The starting design is an antibody Fv that lies across a mostly helical face of its target, a phage integrase N-terminal SAM-like domain-containing protein from Gammaproteobacteria.

Target: MLQSVHQEMLRRRYAKRTIETYLHWIKRFILFHQKRHPETMGDAEVEAFLDHLVLKREVAAGTQALMLNTLCFLYRDIIGRPLSLNLNFVKSQRPRKLPVDGGNYP

Starting design: VH: QVQLVQSGAEVKKPGASVKVSCKASGYNFAGSYIGWFRQAPGQGLEWIGDIFPGFGYTNYNEIFKGKATMTADTSTNTAYMELSSLRSEDTAVYYCSRLDEDLTFDYWGQGTLVTVSS VL: DIQMTQRPDSLSASVGDRVTMSCKSSQSILSPADGQDYLTWYQQKPGQPPKLLIYWASRRASGVPDRFSGSGSGTDFTFTISSLQPEDIATYYCQNYSVFGSTFGQGTKVEIK

Computed backbone of the complex, before any changes:
Amino acid sequence: MLQSVHQEMLRRRYAKRTIETYLHWIKRFILFHQKRHPETMGDAEVEAFLDHLVLKREVAAGTQALMLNTLCFLYRDIIGRPLSLNLNFVKSQRPRKLPVDGGNYP
Amino acid sequence: QVQLVQSGAEVKKPGASVKVSCKASGYNFAGSYIGWFRQAPGQGLEWIGDIFPGFGYTNYNEIFKGKATMTADTSTNTAYMELSSLRSEDTAVYYCSRLDEDLTFDYWGQGTLVTVSS
Amino acid sequence: DIQMTQRPDSLSASVGDRVTMSCKSSQSILSPADGQDYLTWYQQKPGQPPKLLIYWASRRASGVPDRFSGSGSGTDFTFTISSLQPEDIATYYCQNYSVFGSTFGQGTKVEIK
């Protein structure tokens, strides 16, 4: 799975940082659901992972959005079975953390 | 409670093969990656690859492709790493370790010494 | 490939001393996925497997004493033992992890004077 995703993204000339992001979230998704292949999962499993990131991991809204974009890509472009347009999940309202020793923004 | 118990030390001749086992307990073996590592005497750690036992997904360090083969048996909760065409440079302690949800290798096996000598 | 370089290769210090060591990556290891540095510190004593001390650059693993800490981001990372104890004699390794693979530093050996 991850190798075929990697090769397809290279073929489409995605930037290395985007490839790293997508492979990261797909791997985290697999680890979260443990016993299930992504081809056997869908909307409910994606919703559960999105909820987990907010409720248990307290991720920023931007991070949750990157993960959602990744799984939309996986199901649309790799598996060939798009996710529903109206997924139901808890949305993060957390801002991205700023560096502690980076000073204040004006 | 998480344990990784490896097979015992092996002594092999150049050209032989060895298969090291790593038996897992205390967690869902099929649902976590197992990484394999080696450490030559007096040297640092080197990543060989990792395997997801549930689906048999493997990722190899390029230097070990064709040298190492990782497999897993989810019915016995045991991961395996086989080294082929052994050379004296393959003498090392071999470790298995679990990759957790935070992408951190948190529990390690006790190590398996493989000695390759004439 | 990302290379991890540790400094110094070895050090000697007295019990109670503050000990620091560095780990530098050849390129930023800050994950674009979530903004975390997947940088881990291990302690290894002779004849034993590595023991996890610090993950995500600065988080202590469960049961690890408060004297161990990590800091840094991107390319420059520091591991500190605030008050060296006799049982801290070991080699310390940093490790980078990504979906592309994993790389260790060569280690820093810590001895008591």

Numbering runs sequentially along each chain. Binder residues are marked VH or VL, and unmarked residues are the target's. VL loops cover the helix from Lys16 to Arg28, CDR-H1 and CDR-H2 reach its far end and the loop after it, and CDR-H3 meets Arg28 and Arg57. All structures and outcomes here are computed, and none has been tested by experiment.

Is VH Gly31Asp + VH Phe55Pro worth pursuing? The CDR-H1 glycine grazes Leu31 and Gln34, while the CDR-H2 phenylalanine rests on Arg36 and His37.

Prediction: No, it binds worse. The aspartate meets Gln34, but proline hardly reaches His37. Losing the aromatic surface may outweigh the new contact.

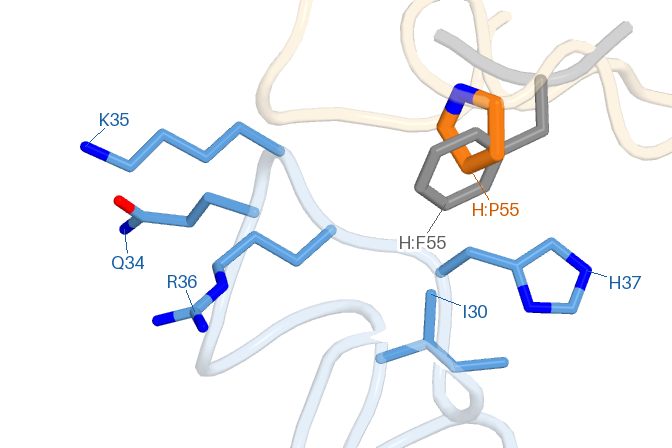
VH Phe55Pro near Arg36 and His37, with the old side chain gray, the new one orange and target residues blue. Each close-up shows one of several predicted models, with close polar atoms joined by dashes; the text goes by what most predictions agree on, which may be fewer bonds.

Suppose we swap in VH Gly56Ser + VL Gln36Arg, in CDR-H2 and CDR-L1, where neither residue holds a steady contact. Would that be an upgrade?

Prediction: Yes, an upgrade, and this design becomes the running best. VL Arg36 hydrogen-bonds to the backbone of Arg57, and VH Asp102 gains a salt bridge with Arg28. The serine makes no lasting contact, so the arginine's reach is the likelier cause, though neither is tested alone.

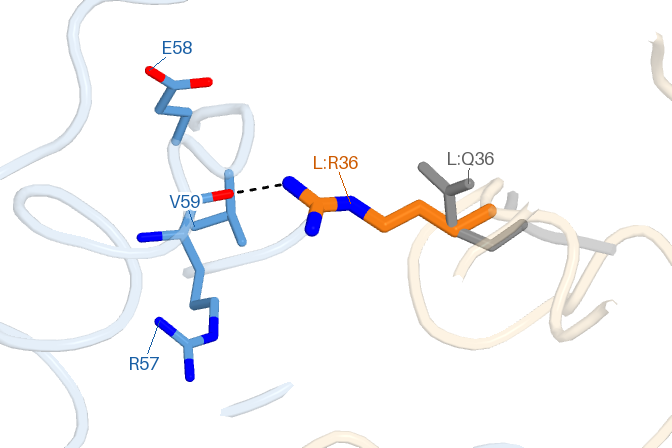
VL Gln36Arg beside Arg57, Glu58 and Val59.

Does VH Ala30Gly + VL Ala33Gly improve binding? The first alanine, in CDR-H1, has no steady partner. The second, in CDR-L1, nestles against Thr21, His24 and Trp25.

Prediction: No, it binds far worse. VL Gly33 keeps a backbone hydrogen bond to Trp25 but loses the packing, and VH salt bridges to Lys27 and Arg28 disappear. The methyl group probably helps seat the loop, and two glycines may add too much flexibility.

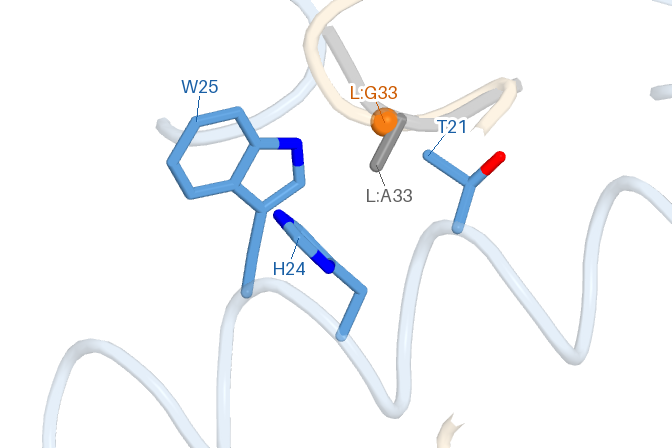
VL Ala33Gly against Thr21, His24 and Trp25.

Could VH Asn28Ser + VL Tyr38Thr cost the binder some grip? The CDR-H1 asparagine only brushes Gln34, while the CDR-L1 tyrosine lies on His24 and hydrogen-bonds to Arg28.

Prediction: Yes, the grip loosens greatly, and no reliable bound arrangement emerges. Suspicion falls on the tyrosine's replacement, since threonine is probably too short to do both jobs.

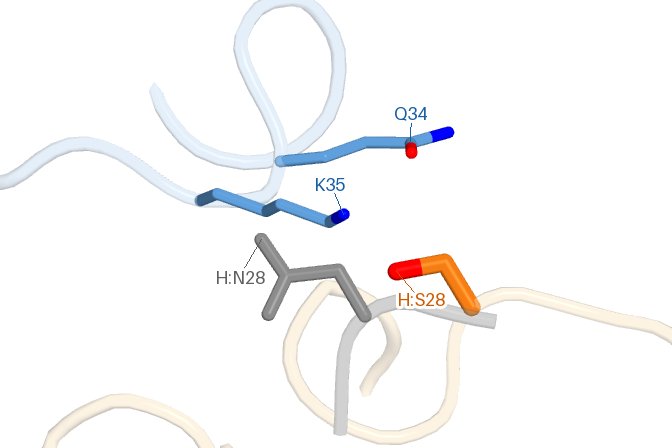
VH Asn28Ser near Gln34 and Lys35.

Is VH Asp102Asn a variant to pursue? This CDR-H3 aspartate forms salt bridges with both Arg28 and Arg57.

Prediction: No, it binds worse. Asparagine manages only a hydrogen bond to Arg57, and neighboring VH Glu101 loses its bonds to Arg28 and His52. The two side chains are similar in shape, so the negative charge appears to be what counts.

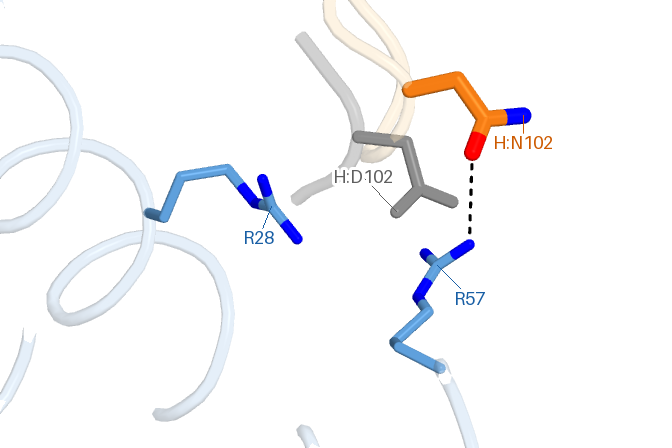
VH Asp102Asn with Arg28 and Arg57.

Suppose VH Asp50Lys replaces the CDR-H2 aspartate that pairs with Lys27. Is that an upgrade?

Prediction: No, a large downgrade, with no dependable placement on the target. Setting one lysine opposite another probably turns attraction into repulsion.

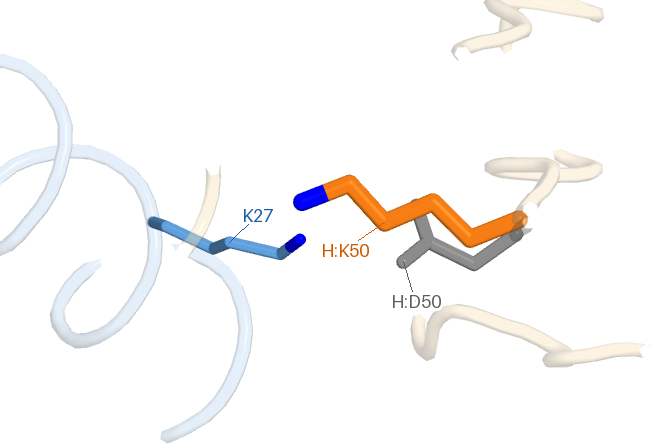
VH Asp50Lys near Lys27, laid onto the earlier design's pose.

Does VH Phe52Thr + VL Ser98Tyr help binding? The CDR-H2 phenylalanine presses on Ile30, and the CDR-L3 serine just skims Glu20.

Prediction: No, binding falls sharply. Neither new residue finds a steady partner, VH Tyr57 shifts toward Leu2 and Gln3, and the salt bridge to Lys27 breaks. Threonine likely leaves Ile30 poorly covered, though the added tyrosine may share the blame.

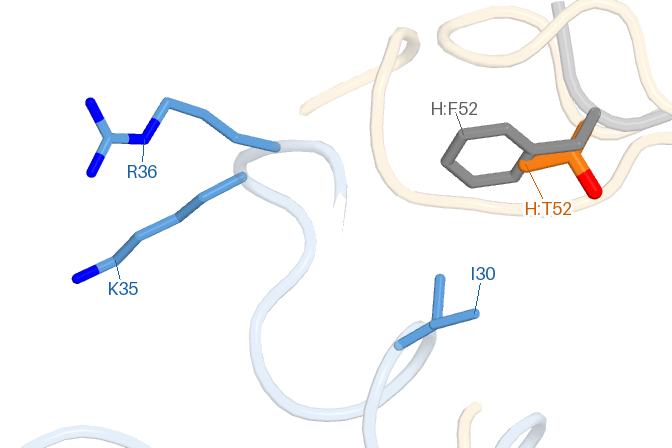
VH Phe52Thr near Ile30, Lys35 and Arg36.

Could VL Gly101Ser weaken the hold? This CDR-L3 glycine has no steady contact with the target.

Prediction: No, the grip tightens, giving a new running best. The serine has no steady partner either, so contacts do not explain the gain. It may stiffen the loop.

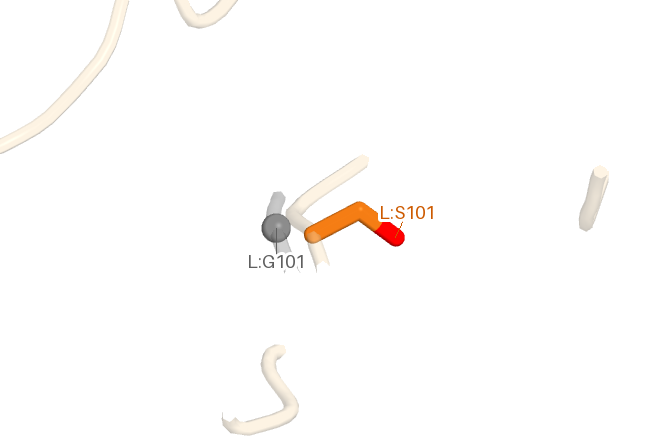
VL Gly101Ser, with no target residue close enough to draw.

Is VH Glu101Asp worth taking further? This CDR-H3 glutamate lies against Leu31 and Phe32, hydrogen-bonds to His52 and pairs with Arg57, while its backbone bonds to Arg28.

Prediction: No, it binds much worse. Aspartate only grazes Arg28, Leu31 and Arg57, and VH Asp102 loses its bridge to Arg28. The charge is the same, but one methylene less seems to leave it out of reach.

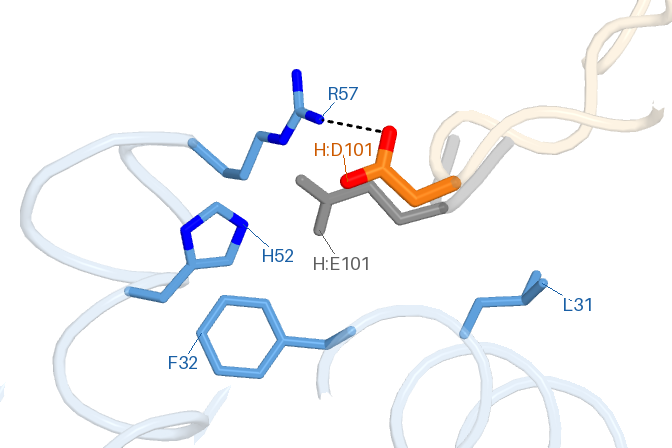
VH Glu101Asp among Leu31, Phe32, His52 and Arg57.

Suppose we introduce VH Tyr33Glu, where the CDR-H1 ring leans on Lys27 and Leu31. Would binding benefit?

Prediction: Yes, an upgrade, and it becomes the running best. Glutamate lies along Lys27 and takes over the salt bridge from VH Asp50, while VH Phe52 picks up Leu2 and Leu31. A long acid seems to suit the lysine, with the nearby ring covering the vacated hydrophobic surface.

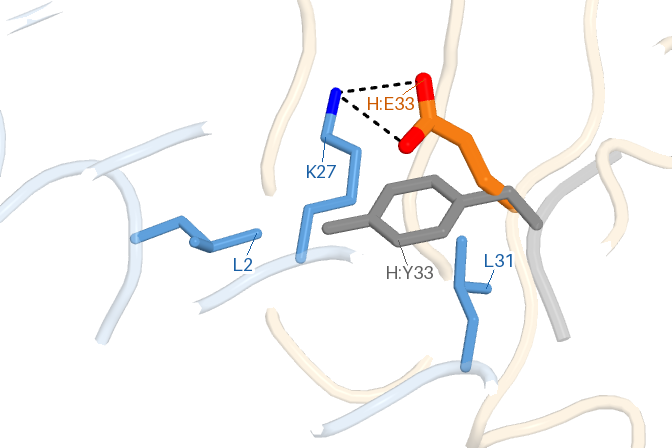
VH Tyr33Glu with Leu2, Lys27 and Leu31.

Does VH Tyr57Arg strengthen binding? The CDR-H2 tyrosine now sits on Leu2 and Gln3.

Prediction: No, it binds worse. Arginine keeps only Leu2, and VH Glu33 stops packing against Lys27. A flat ring probably fits better here than a flexible positive side chain near that lysine.

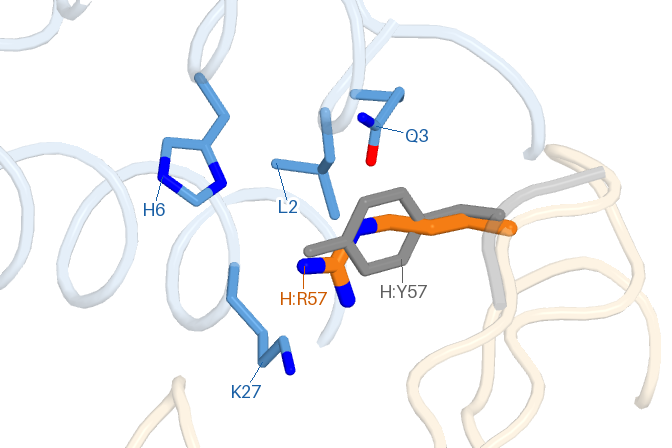
VH Tyr57Arg near Leu2, Gln3, His6 and Lys27.

Could VL Tyr38Arg loosen the grip? The tyrosine rests on His24 and hydrogen-bonds to both it and Arg28.

Prediction: Yes, severely, and the complex has no trustworthy pose. Arginine may be repelled by Arg28. Together with the threonine design, this suggests that the site needs tyrosine's ring and hydroxyl.

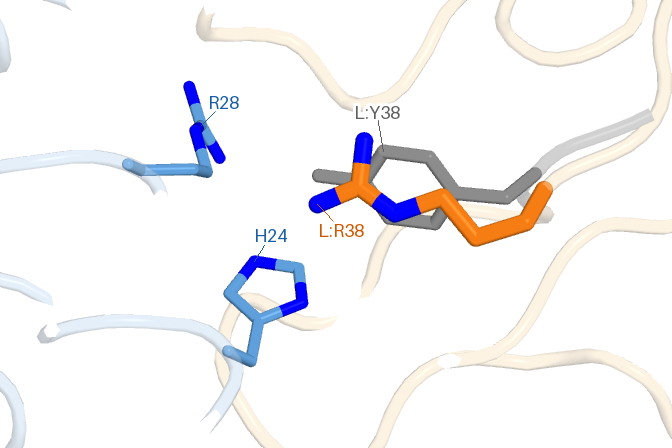
VL Tyr38Arg near His24 and Arg28, laid onto the earlier design's pose.

Does VH Glu101Leu + VL Pro32Val merit pursuing? The glutamate still bonds to Arg28, His52 and Arg57, and the CDR-L1 proline touches Arg17 and Glu20.

Prediction: No, it binds far worse. Leucine retains Leu31 and Phe32 but none of the polar bonds, and valine keeps only Arg17. Although the valine may contribute, this and the aspartate design suggest that VH position 101 needs both length and charge.

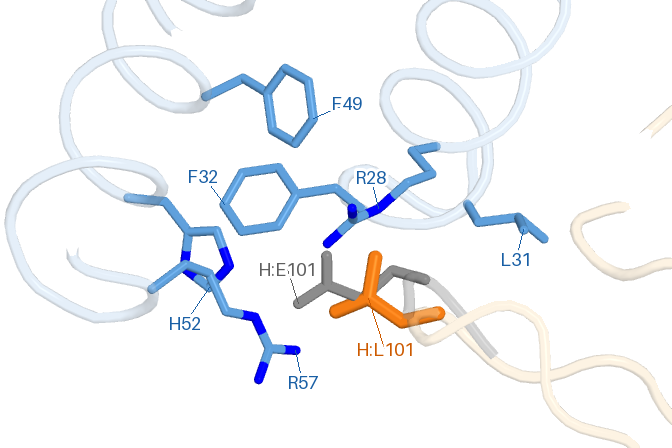
VH Glu101Leu among Arg28, Leu31, Phe32, His52 and Arg57.

Suppose we try VH Phe52Ala + VH Tyr57Ile. The phenylalanine covers Leu2, Ile30 and Leu31, and the tyrosine covers Leu2 and Gln3. Is the swap an upgrade?

Prediction: No, a steep downgrade. Isoleucine reaches Met1 and Leu2, but alanine holds on to nothing. As with threonine, a small residue at VH position 52 probably leaves the hydrophobic patch unfilled.

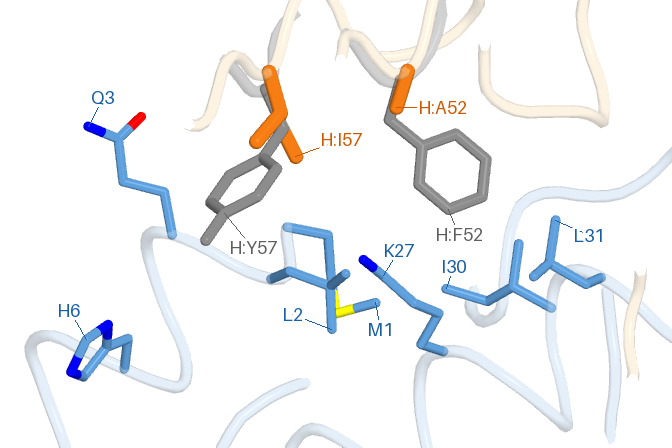
VH Tyr57Ile and VH Phe52Ala near Met1, Leu2, Gln3, Ile30 and Leu31.

Does VH Phe55Trp + VL Val99Met raise affinity? The phenylalanine spans Met1, Ile30 and Arg36 through Pro38, while the CDR-L3 valine meets Glu20, Leu23 and His24.

Prediction: No, binding stays about the same, so the running best stands. Tryptophan adds Leu2 and a hydrogen bond to Arg36's backbone, and methionine adds Lys27, but VL Phe100 leaves Ile19. The gains and the loss may cancel.

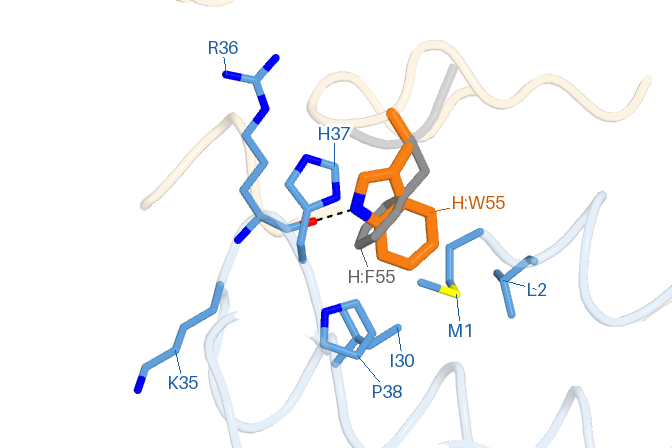
VH Phe55Trp beside Met1, Leu2, Ile30, Arg36, His37 and Pro38.

Could VH Tyr27Arg + VH Gly31Tyr, both in CDR-H1, cost some grip? The existing tyrosine has no steady partner, and the glycine skims Ile30, Leu31, Gln34 and Lys35.

Prediction: No, the grip tightens, and this is the new running best. VH Tyr31 spreads over Ile30 and Gln34 through His37, hydrogen-bonding to His37's backbone, while the arginine makes no lasting contact. The ring plausibly fills space that glycine left empty, though the pair is only tested together.

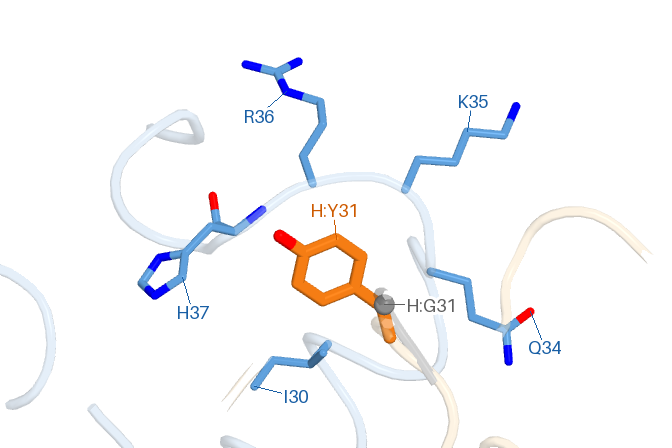
VH Gly31Tyr against Ile30 and Gln34 through His37.

Is VL Ala33Tyr worth pursuing? The alanine still tucks against Thr21, His24 and Trp25, with a backbone hydrogen bond to Trp25.

Prediction: No, it binds far worse. Tyrosine gains bonds to Glu20 and Thr63 but abandons Trp25, and VL Pro32 comes off Glu20. With the glycine design, this suggests a niche sized for a methyl group.

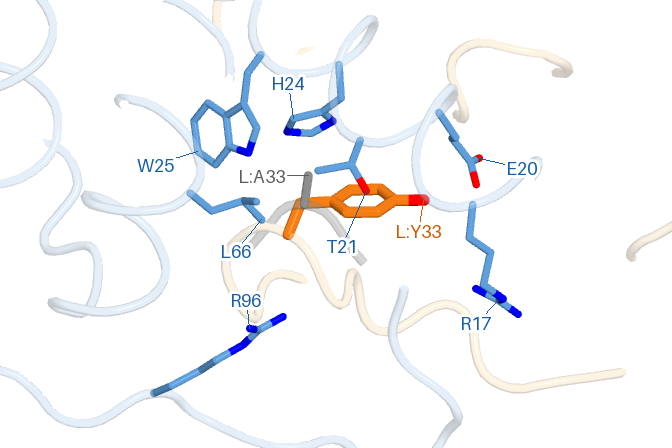
VL Ala33Tyr near Glu20, Thr21, His24 and Trp25.

The best design overall carries VH Tyr27Arg + VH Gly31Tyr + VH Tyr33Glu + VH Gly56Ser + VL Gln36Arg + VL Gly101Ser. It is predicted to bind far better than the start, with a confidently modelled interface.

Final design: VH: QVQLVQSGAEVKKPGASVKVSCKASGRNFAYSEIGWFRQAPGQGLEWIGDIFPGFSYTNYNEIFKGKATMTADTSTNTAYMELSSLRSEDTAVYYCSRLDEDLTFDYWGQGTLVTVSS VL: DIQMTQRPDSLSASVGDRVTMSCKSSQSILSPADGRDYLTWYQQKPGQPPKLLIYWASRRASGVPDRFSGSGSGTDFTFTISSLQPEDIATYYCQNYSVFSSTFGQGTKVEIK

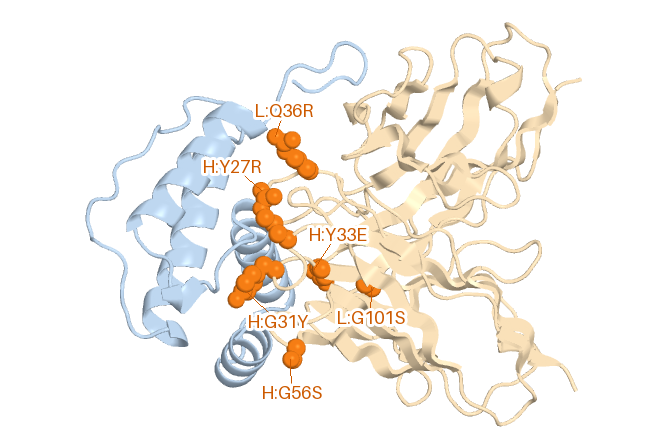
The final complex, with the target pale blue, the binder pale orange and the side chains changed from the start as orange spheres.

For this target, the predictions favor acids facing its basic residues: VH Glu33 at Lys27, VH Glu101 reaching His52 and Arg57, and VH Asp102 between Arg28 and Arg57. They favor aromatic rings at VH positions 31, 52, 55 and 57, covering the target's N-terminus, Ile30, Leu31 and the following loop. On VL, they favor Tyr38 against His24 and Arg28 and a small Ala33 beside Trp25, with Ser101 and probably Arg36 helping. They disfavor new positive charges near Lys27 or Arg28, shortening or neutralizing the CDR-H3 acids, shrinking the CDR-H2 rings, and crowding the niche at Trp25.